The target is coenzyme PQQ synthesis protein D from Intrasporangium: MSEVVVRAVEAVDELVVDGEGVVLLGDASGGRVVRLSPLGLAVRSLTRDGMPLGALGAHLAAEFGVPEDGDLEGAVRAVVDDLAAQGLVEVEPEGGGA

The starting binder is a nanobody, numbered sequentially along its chain: QVQLVESGGGLVQAGGSLRLSCAASGRTSSIKLMGWFRQAPGKERESVAAIDLIFGSTHYADSVKGRFTISRDNSKNTVYLQMNSLKPEDTAVYYCAAGRSLGWIEEDDYDYWGQGTQVTVSS

The site combines target helices, bearing residues such as L39, F64 and D82, with strands bearing E20, V34 and R35. Every structure and binding effect here is predicted by computation, and none is measured. Each mutant is made from the best design so far, the template, and compared with it. The starting design has no reliable pose on the target.

## Position 106, valine

Does E to V at position 106, in CDR3, improve binding? No, predicted binding is about the same. Neither design settles into a dependable pose, so losing the charge teaches little. The template stays.

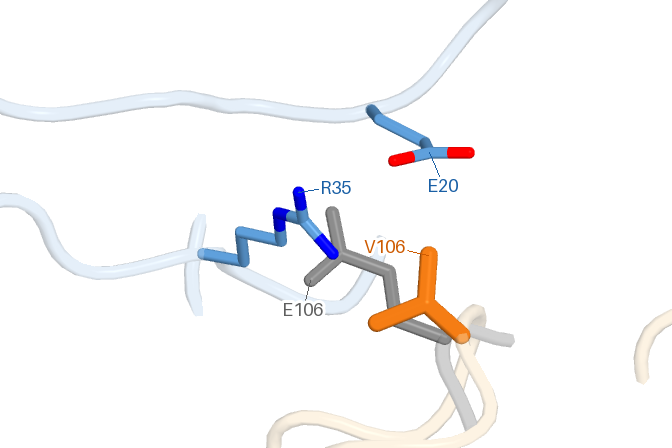
E to V at position 106 near target E20 and R35, with the old side chain gray, the new orange and the target blue. Dashes in these pictures mark polar contacts in a single prediction; only those that persist from model to model count as bonds in the text.

## Position 55, glutamine

How does the mutant with F to Q at position 55, in CDR2, bind? More weakly than the template, the model predicts. A polar amide replaces an aromatic ring, but without a trustworthy pose, contacts cannot explain the loss.

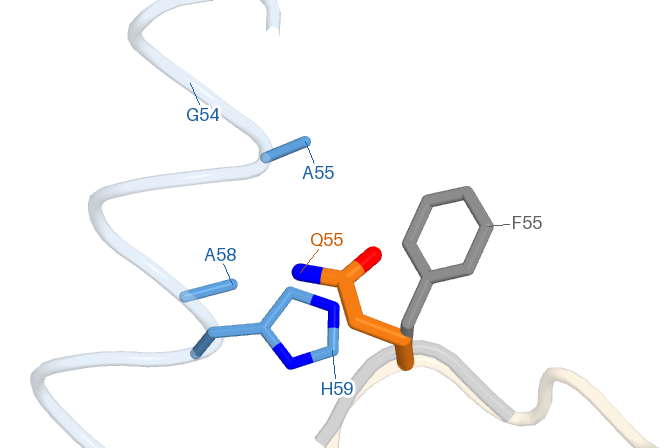
F to Q at position 55, with target G54, A55, A58 and H59.

## Position 52, asparagine

Does binding drop with D to N at position 52, also in CDR2? Yes, it is predicted to drop. The mutation keeps the shape and removes the charge, though both poses are too uncertain to show why that matters.

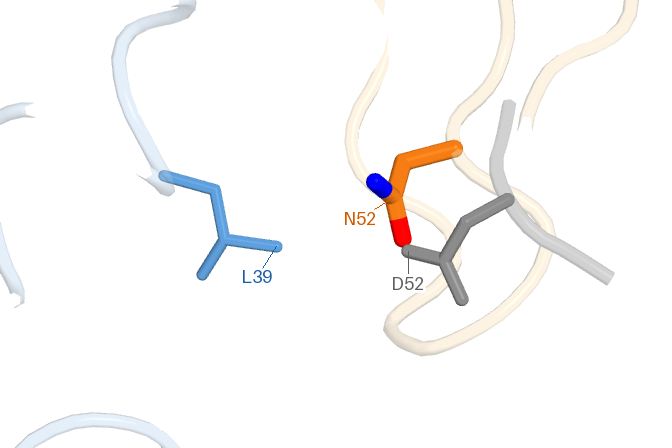
D to N at position 52, with target L39.

## Position 103, alanine

Is G to A at position 103, in CDR3, a gain for binding? Yes, a predicted gain, and this mutant becomes the template. A pose emerges in which A103 just brushes target V34, R35, S37 and Q86. With so little contact, the methyl group may help mainly by restricting a flexible backbone.

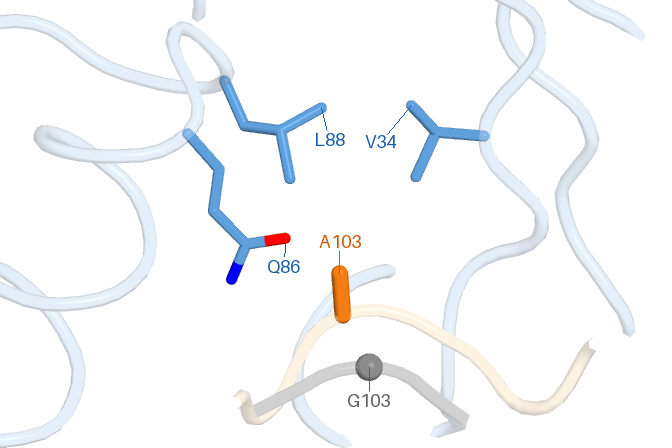
G to A at position 103, with target V34, Q86 and L88.

## Position 99, alanine

Does G to A at position 99, early in CDR3, improve binding? Yes, the predicted improvement is large, and the mutation is kept.

Neither residue contacts the target consistently. Instead, binder S101 now rests against target Q86, and binder L102 trades packing on target D82 for L39. Binder framework residue D62 also nears target E20, a like charge. Alanine plausibly acts indirectly, by shaping the loop.

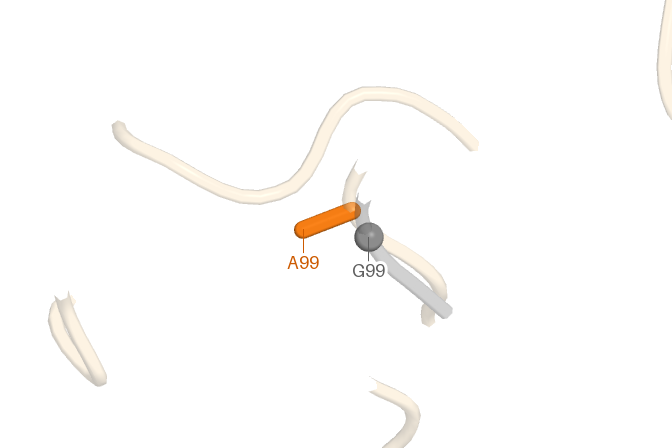
G to A at position 99, with no target residue close enough to draw.

## Position 52, phenylalanine

How does D to F at position 52 compare with the template? It is predicted to bind far more weakly. D52 lies against target L39, while the mutant has no dependable pose. Since asparagine also fared worse, aspartate's charge may matter as well as its small size.

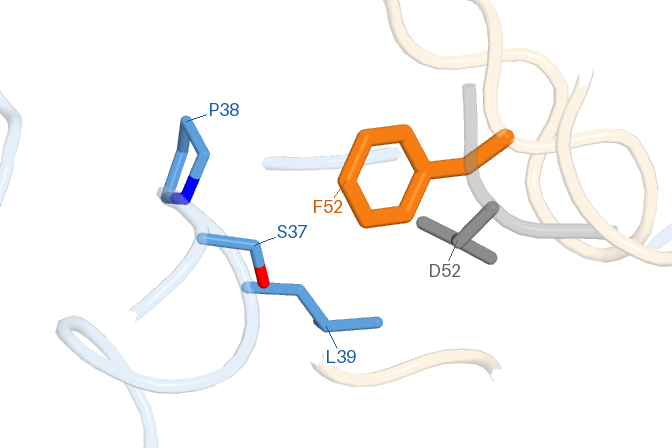
D to F at position 52, with target S37, P38 and L39.

## Position 106, aspartate

Does binding drop with E to D at position 106? Yes, predicted binding falls steeply. E106 packs against target V34 and R35, hydrogen-bonds to the R35 backbone and forms a salt bridge with its side chain. Aspartate keeps the charge yet yields no reliable pose, suggesting that reach matters.

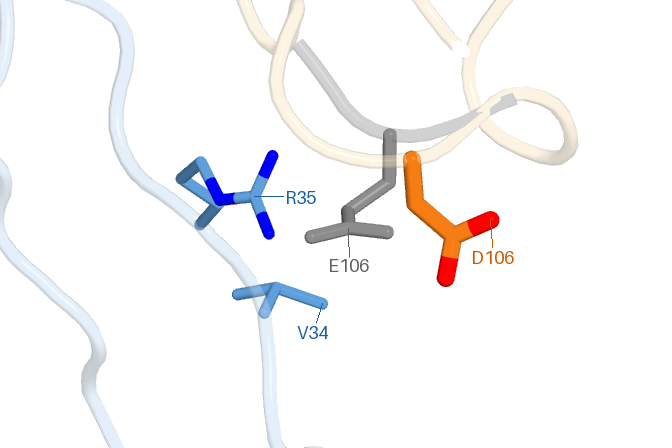
E to D at position 106, with target V34 and R35.

## Position 106, tyrosine

Does E to Y at position 106 gain binding? No, the predicted loss is large. Tyrosine lies against target R35 and hydrogen-bonds to target E20, but gives up both polar links to R35. Binder K32, S101 and L102 also lose packing, so the disturbance appears to spread.

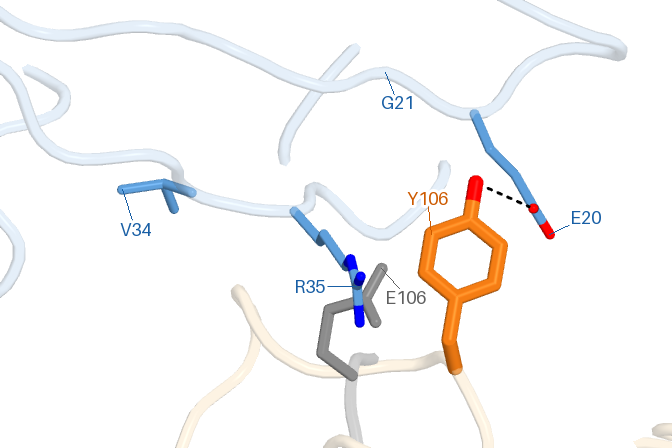
E to Y at position 106, with target E20, V34 and R35.

## Position 105, serine

Is I to S at position 105, in CDR3, an improvement? No, it is a severe predicted regression. I105 packs against target R35 and S37 and pairs backbone to backbone with R35. Serine leaves no settled pose, perhaps because isoleucine's branched bulk supports that pairing.

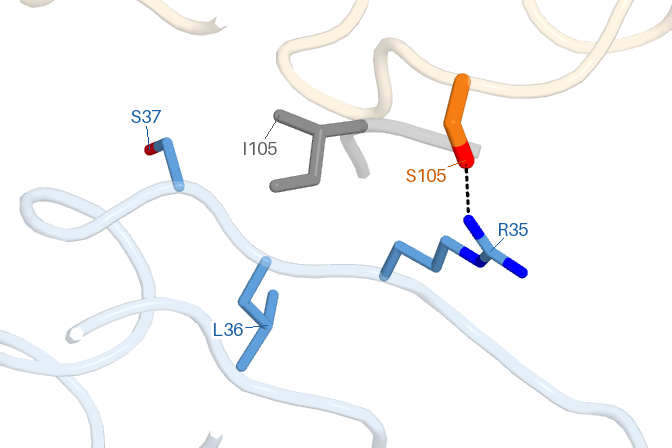
I to S at position 105, with target R35, L36 and S37.

## Position 55, threonine

How does the mutant with F to T at position 55 bind? Far more weakly, by prediction. F55 nestles among target L39, L60, F64, P67, L72, A75, V76 and V79. Threonine is probably too small and polar for this hydrophobic pocket, and the pose becomes uncertain.

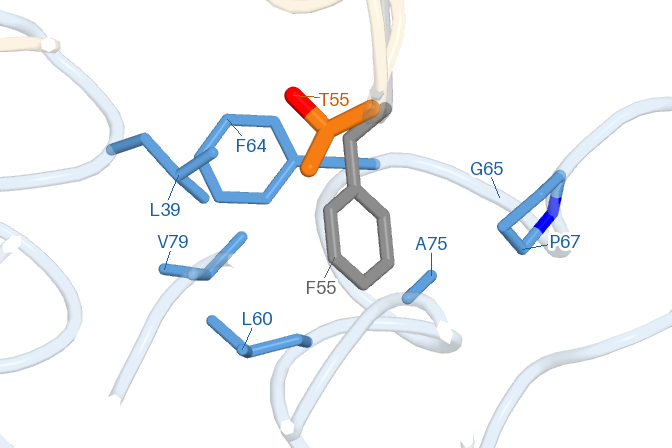
F to T at position 55, with target L39, L60, F64 and V79.

## Position 106, isoleucine

Does binding drop with E to I at position 106? Yes, sharply in the prediction. Isoleucine still touches target R35, but its side chain can form neither a hydrogen bond nor a salt bridge. Binder W104 gains packing on R35, while binder S101 loses its hydrogen bond to target D82.

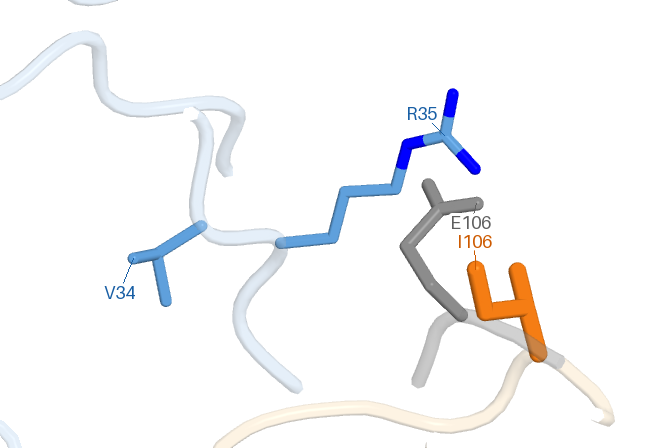
E to I at position 106, with target V34 and R35.

## Position 104, tyrosine

Should W to Y at position 104, in CDR3, count as a gain? Yes, it is predicted to gain binding, and it becomes the template.

Tyrosine keeps tryptophan's packing against target L25, V34, L36, Q86 and L88, but loses contact with V23 and a hydrogen bond to Q86. Binder E106 also loses its salt bridge to target R35. The smaller ring may fit more comfortably, though these contacts do not explain the gain.

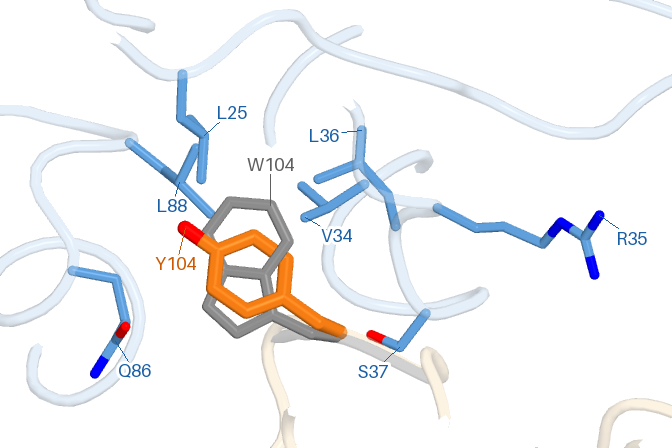
W to Y at position 104, with target L25, V34, L36, Q86 and L88.

## Position 55, aspartate

Does F to D at position 55 improve binding? No, predicted binding is far worse. The ring's contacts give way to an unreliable pose, consistent with the high cost of placing a charge among hydrophobic side chains.

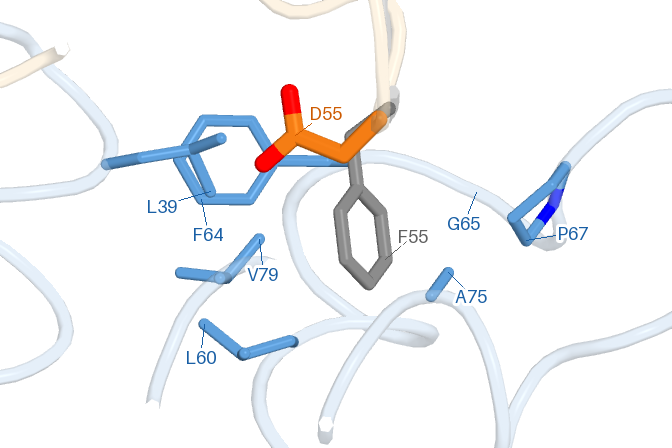
F to D at position 55, with target L39, L60, F64 and V79.

## Position 106, phenylalanine

How does E to F at position 106 compare? It is expected to bind much more weakly. Glutamate still packs against target V34 and R35 and hydrogen-bonds to the R35 backbone, whereas phenylalanine finds no lasting contact. Binder Y104 also slips off target L25.

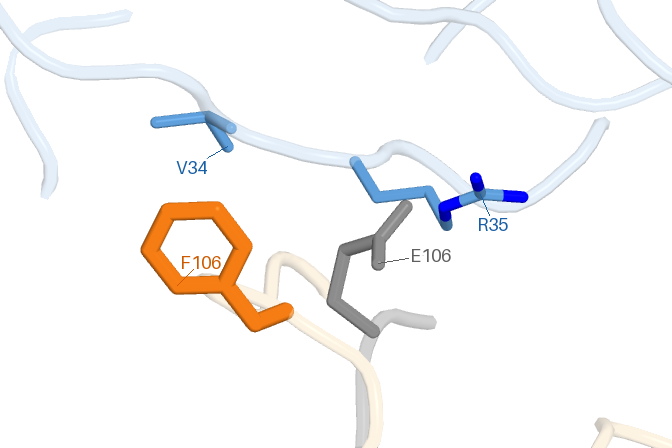
E to F at position 106, with target V34 and R35.

## Position 55, leucine

Does binding drop with F to L at position 55? Yes, the computed drop is large. Leucine keeps target L39, F64 and P67 but misses the rest of the pocket, and binder L102 and A103 lose backbone hydrogen bonds to target S37. Hydrophobicity alone seems insufficient without the ring's size and shape.

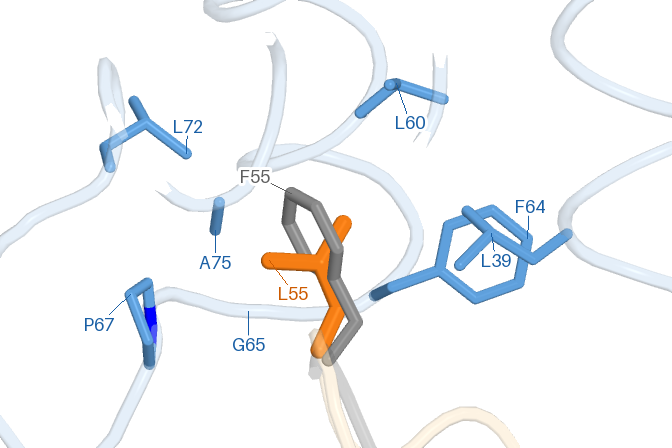
F to L at position 55, with target L39, F64, P67 and L72.

## Position 103, glutamine

Is A to Q at position 103 a gain? No, it loses heavily in the prediction. Glutamine packs against target V34 and Q86 and hydrogen-bonds to Q86, and binder K32 gains a salt bridge to target D82. But alanine's backbone hydrogen bonds to target S37 disappear, suggesting that the longer side chain displaces the loop.

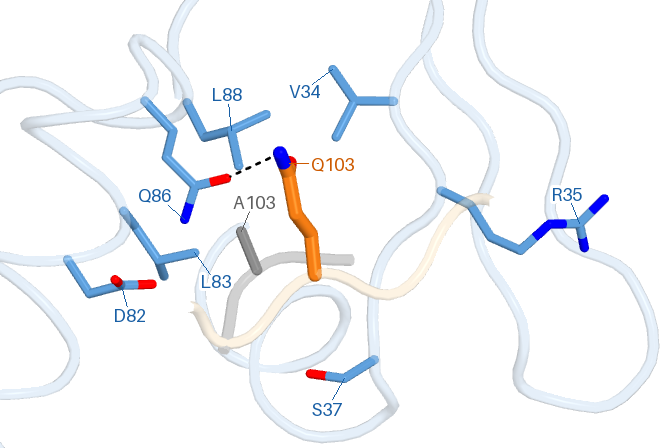
A to Q at position 103, with target V34, S37 and Q86.

## Position 102, glutamine

Does L to Q at position 102, in CDR3, improve binding? No, it is a large predicted regression. Leucine packs against target L39, V79 and D82. Glutamine keeps L39 and adds a hydrogen bond to target S37, but loses the other packing, which a polar contact apparently cannot replace.

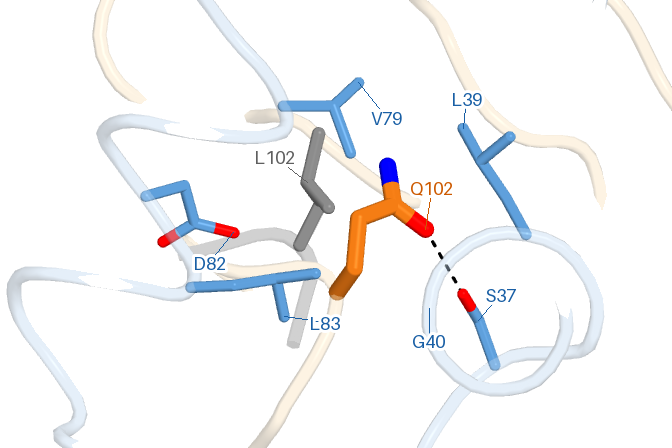
L to Q at position 102, with target S37, L39, V79 and D82.

## Position 106, isoleucine with Y104

How does E to I at position 106 fare now that the template carries Y104? Predicted binding is again far weaker. Isoleucine leaves target V34 and R35 to pack and pair backbones with V33, and binder A103 loses its backbone pairing with target S37. This template already lacks the E106 salt bridge, so glutamate's value probably lies in positioning the loop.

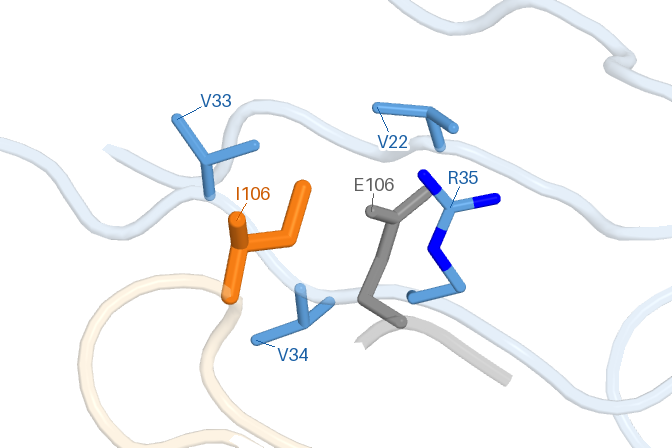
E to I at position 106, with target V33, V34 and R35.

## What the target wants

The best design carries G to A at positions 99 and 103 and W to Y at position 104. It has a confident modelled interface and is predicted to bind far better than the start: QVQLVESGGGLVQAGGSLRLSCAASGRTSSIKLMGWFRQAPGKERESVAAIDLIFGSTHYADSVKGRFTISRDNSKNTVYLQMNSLKPEDTAVYYCAAARSLAYIEEDDYDYWGQGTQVTVSS

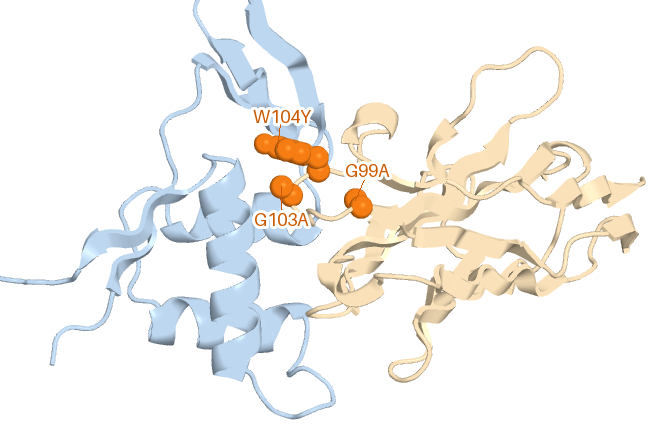
The final complex, with the target pale blue, the binder pale orange and the changed side chains as orange spheres.

The predictions favor two hydrophobic anchors on the binder: phenylalanine at 55, filling the pocket among the target's helices, and tyrosine at 104, against target L25, V34, L36 and L88. Between them, binder L102 covers target L39 and V79, while the backbones of binder A103 and I105 pair with target S37 and R35. Alanine suits binder positions 99 and 103, probably by steadying CDR3, and aspartate remains the best residue tried at 52. Once a pose forms, glutamate at 106 outperforms every replacement tried.

The predictions argue against smaller or polar residues at binder positions 55 and 105, polar substitution at 102, and added bulk at 52 or beyond alanine at 103. Here, a new hydrogen bond or salt bridge is a poor trade when it costs hydrophobic packing or shifts the backbone pairing.